User: The target is a response regulator from Myxococcota, possibly just one domain of it.

Target sequence: MRILVVEDQDSIRKMIEALVQARGYSVTAVANGAKAIDVATTDPPKLVLLDLMLPGQYDGFEVCRRLRADPTTRSIPVIIISALDDPDSRAKATDAGANAYYTKPFSPIALLKEIERQVGAG

Starting nanobody, numbered sequentially along the chain: QVQLQESGGGLVQPGGSLRLSCAASGSTSSIMRMGWYRQAPGKQREQVATIGGFGSTGYADSVKGRFTISRDNAKNTVYLQMNSLKPEDTAVYYCNAASYTSSYKGEESWGQGTQVTVSS

Reply: Every structure and binding outcome here is predicted, and none is measured.

User: The first trial swaps two residues in the binder's CDR3, Y100P and Y104E. Does it attach better than before?

Reply: No, it is predicted to attach less well. In the starting design, Y100 rests against the target's R66 and A69, and Y104 against its R65. The variant cannot be docked with confidence. Losing both rings may remove useful cover from this helix, but the two effects cannot be separated. The starting design remains the template for further swaps.

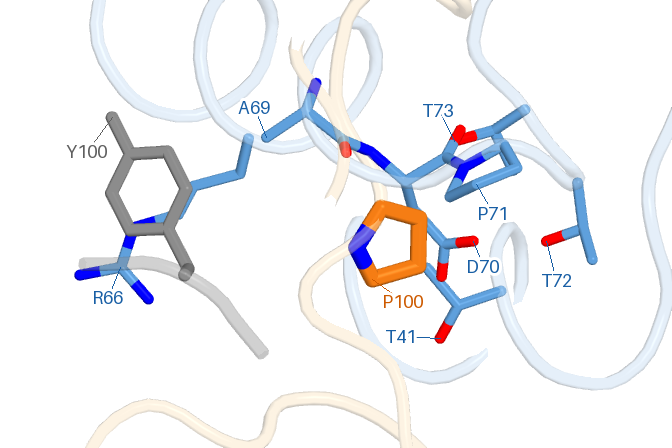
Y100P, laid onto the earlier pose near target R66 and A69, with the old side chain gray, the new one orange and target residues blue. Throughout, dashed lines are the polar contacts of just the one model drawn; the text counts only contacts that most of the models share.

User: Is E108I, also in CDR3, going to bind worse?

Reply: Yes, the prediction is worse. The binder's E108 lies against P71 in a target loop. Isoleucine might seem a natural partner for proline, yet no reliable binding position emerges, and that contact alone does not explain why. E108 stays.

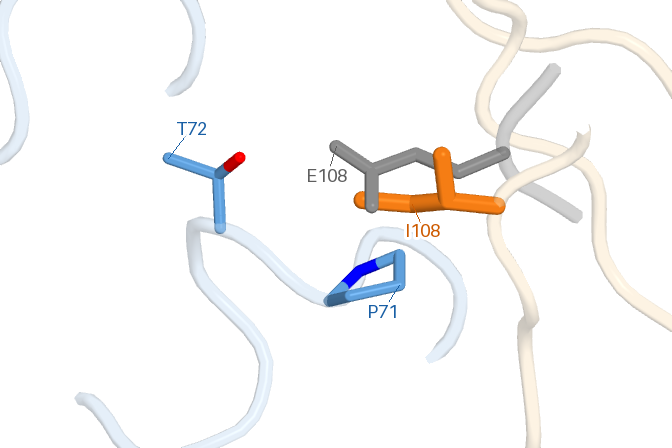
E108I beside target P71 and T72.

User: Judge R33Y, in CDR1: does binding drop?

Reply: Yes, predicted binding drops. The binder's R33 forms a salt bridge with the target's D70 and touches its T41 and T72. Tyrosine has no positive charge to offer the aspartate, which plausibly explains why the variant has no convincing placement. The template keeps R33.

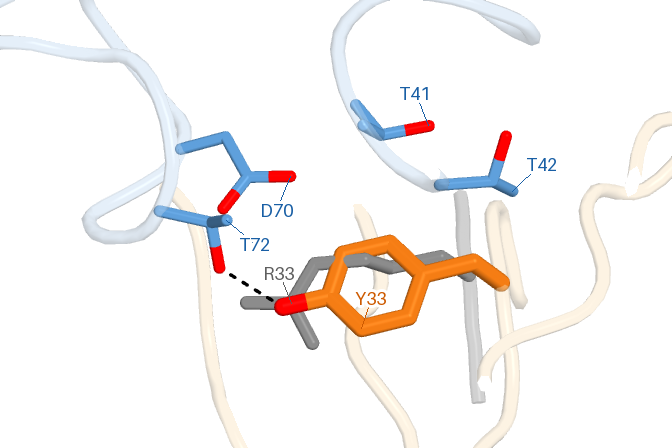
R33Y near target T41, D70 and T72.

User: Compare the template with a variant carrying Y100H and S103N in CDR3. Which binds more tightly?

Reply: The template does, in the prediction. The binder's S103 has no lasting contact with the target, while Y100 covers the target's R66 and A69. Histidine keeps a ring, though a smaller and more polar one, and the docking becomes uncertain. Either swap could be responsible, and neither is kept.

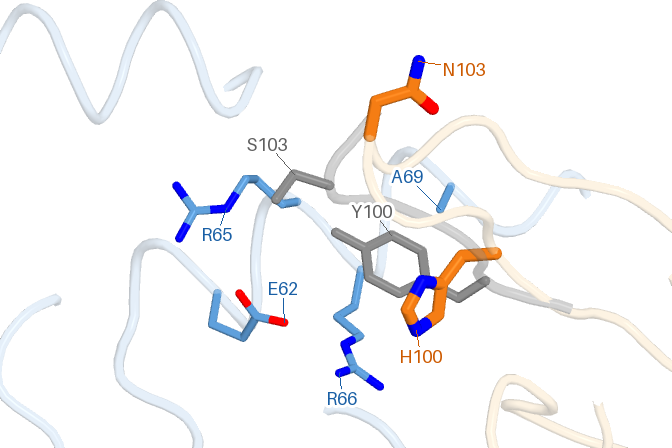
Y100H and S103N, with target E62, R65, R66 and A69.

User: With S103A and Y104R in CDR3, does the binder attach better?

Reply: Yes, it is predicted to attach far better. Binder position 103 makes no persistent contact as serine or alanine. R104 lies against the target's R65, as the tyrosine did, now bringing two positive charges close together. Arginines can stack their flat ends despite the repulsion, but these contacts do not clearly explain so large a gain, and neither swap can take the credit alone. Both enter the template.

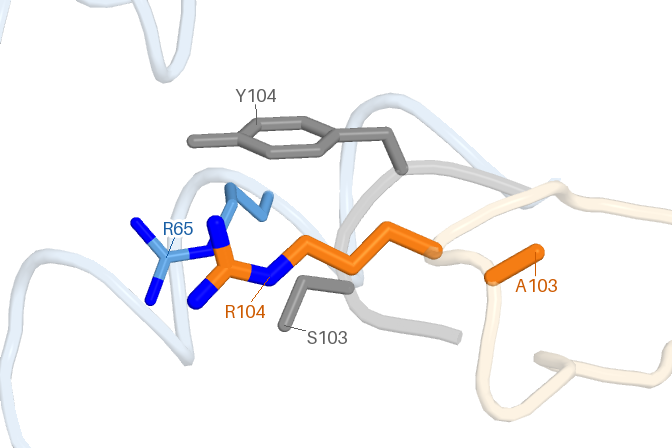
Y104R and S103A near target R65, with the old binder laid onto the new pose.

User: Will T57V in CDR2, together with Y100T, bind worse?

Reply: Yes, far worse by prediction. The binder's T57 only grazes the target's T42, whereas Y100 now spans target R65, R66 and A69. The variant finds no dependable position. Threonine is probably too short to replace the ring, although T57V may contribute too. Both swaps are dropped.

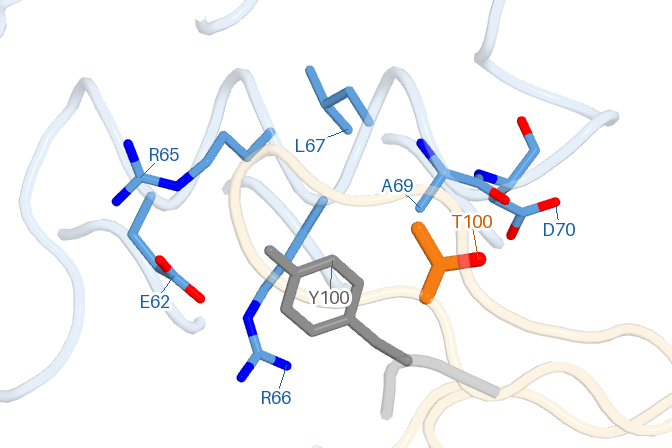
Y100T, laid onto the earlier pose near target R65, R66 and A69.

User: Take F54I and G58Q, both in CDR2. Does binding drop?

Reply: Yes, predicted binding drops sharply. The binder's F54 nestles against the target's A34, D38 and Y58, and its backbone hydrogen-bonds to D38. Binder G58 just brushes target T42. After the swaps, the complex cannot be modelled confidently. Branched isoleucine may fit poorly where a flat ring sat, or glutamine may crowd the space glycine left. The template is unchanged.

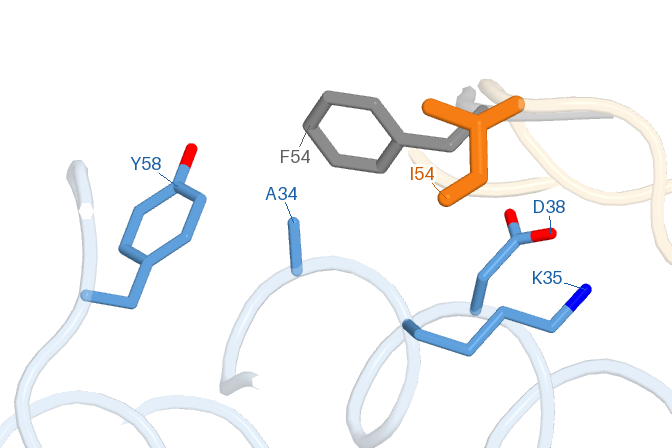
F54I among target A34, K35, D38 and Y58.

User: Which binds more tightly, the template or its CDR3 variant T101I?

Reply: The T101I variant is predicted to. Neither threonine nor isoleucine here holds a steady contact with the target, but other contacts shift. The binder's R104 gains contact with target R68, and its close charge neighbour is now R68 instead of R65. Binder M32 picks up target D70, while binder S56 loses target T42. The benefit may be indirect, through the shape of CDR3. I101 joins the template.

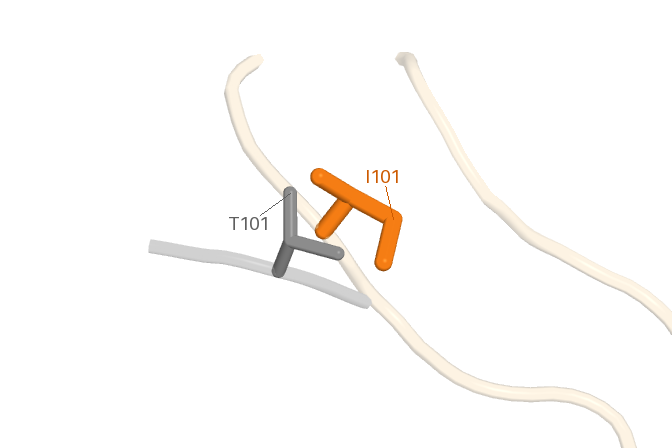
T101I, with no target residue close enough to be drawn.

User: After S56A in CDR2, does the binder attach better?

Reply: No, it is predicted to attach much less well. The binder's S56 hydrogen-bonds to the target's D38 through both backbone and side chain, and also touches target V39. Alanine keeps the backbone bond and still meets D38, but loses the side-chain bond and the V39 contact. Since the swap removes only a hydroxyl, that group appears to be an important partner for the aspartate. S56 stays.

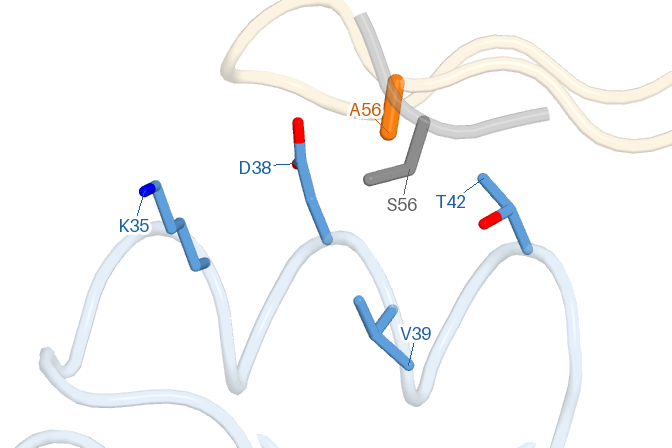
S56A near target K35, D38, V39 and T42.

User: Is R33L going to bind worse?

Reply: Yes, the prediction is far worse. In this template, the binder's R33 touches target T41 and keeps its salt bridge to D70. Leucine offers a hydrophobic surface but neither the reach nor the charge, and no trustworthy arrangement results. As with tyrosine, the missing salt bridge is a likely cause, and R33 is retained.

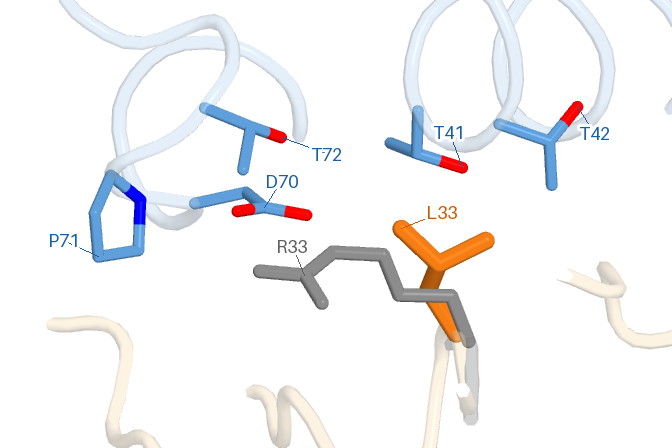
R33L, laid onto the earlier pose near target T41, D70 and T72.

User: Judge G53S, in CDR2: does binding drop?

Reply: No, predicted binding climbs. The binder's backbone at this position hydrogen-bonds to target D38 with either residue, so no new contact explains the gain. Serine is less flexible than glycine and might help hold the loop in its binding shape. S53 goes into the template.

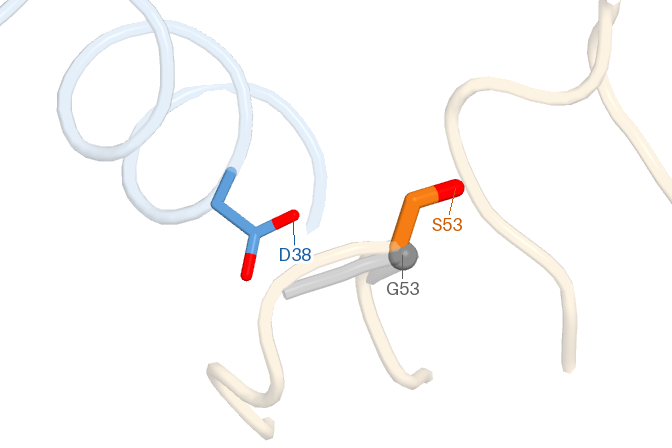
G53S beside target D38.

User: Set M32F in CDR1, plus A103G, against the template. Which binds more tightly?

Reply: The template does, by a wide predicted margin. The binder's M32 now leans on target R66, whereas F32 meets target T41 and D70. Binder A103 skims target R65, and glycine makes no steady contact.

Elsewhere, the binder's R33 gains a hydrogen bond to target T72, and its Q47 bonds to the backbone of target T42. However, R33 fits less snugly against D70, binder F54 leaves target Y58, and binder R104 leaves target R65. The bulky ring may displace the binder, or glycine may loosen CDR3. Neither swap is kept.

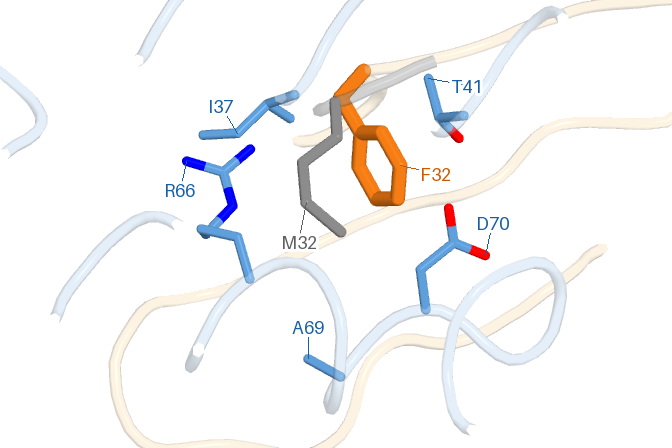
M32F near target T41, R66 and D70.

User: Does Y100V make the binder attach better?

Reply: No, it is predicted to attach far less well. The binder's Y100 reaches target R65, R66 and A69, but valine keeps only R66, and binder R104 also loses its contact with target G97. This trial changes Y100 alone, so it supports what the paired swaps suggested: a broad aromatic ring seems to suit this arginine-rich surface. Y100 stays.

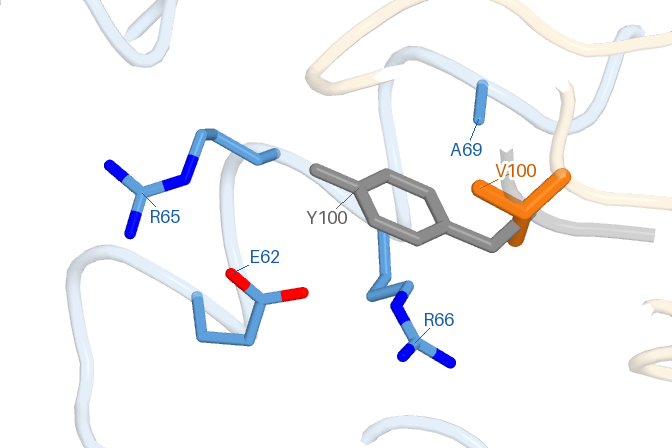
Y100V near target R65, R66 and A69.

User: On the present template, is R33Y going to bind worse?

Reply: Yes, far worse in the prediction. The binder's R33 still meets target T41 and pairs with D70, and tyrosine again leaves the docking unresolved. The gains elsewhere apparently cannot make up for losing that charge pair, so R33 remains.

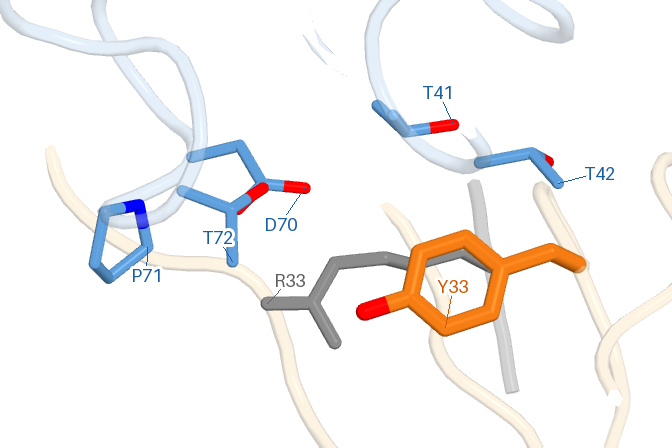
R33Y near target T41, D70 and P71.

User: Judge G58P, in CDR2: does binding drop?

Reply: Yes, predicted binding drops steeply. Proline makes fuller contact with target T42 than glycine does, but the binder's nearby S56 loses its hydrogen bond to target K35 and its contact with target V39. Proline's rigid backbone may pull that part of CDR2 out of place. The template keeps G58.

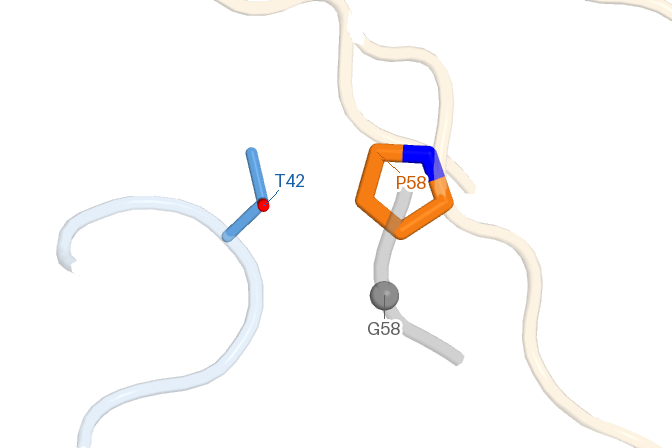
G58P beside target T42.

User: Which design is best overall, and what does this target want from a binder?

Reply: The best carries G53S, T101I, S103A and Y104R. It is predicted to bind far better than the starting design, with moderate confidence in the interface.

Final sequence: QVQLQESGGGLVQPGGSLRLSCAASGSTSSIMRMGWYRQAPGKQREQVATIGSFGSTGYADSVKGRFTISRDNAKNTVYLQMNSLKPEDTAVYYCNAASYISARKGEESWGQGTQVTVSS

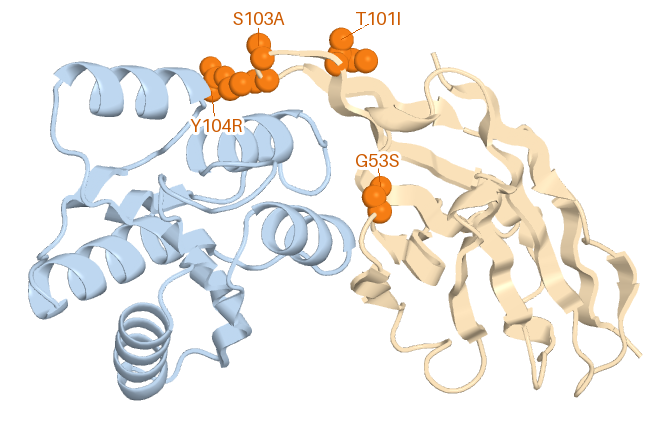
The whole final complex, with the target pale blue, the binder pale orange and side chains that differ from the start as orange spheres.

The predictions favor a long, positive side chain at binder position 33, where arginine pairs with target D70. Around target D38, they favor backbone hydrogen bonds from binder residues 53 to 56, with serine at 53 and a serine hydroxyl at 56. The binder's F54 supplies a ring against target A34 and Y58, though it is never swapped alone.

On the target's arginine-rich helix, the predictions favor tyrosine at binder position 100, covering R65, R66 and A69. The binder's R104, favored together with A103, ends up against target R65, R68, A96 and G97 and hydrogen-bonds to the backbone of D95, so a nearby like charge need not rule out a residue. Isoleucine is preferred at binder position 101 even without steady target contact.

In the binder, the predictions argue against uncharged replacements for R33, shrinking Y100, removing the S56 hydroxyl, proline at 58, isoleucine in place of E108, and combining F32 with G103.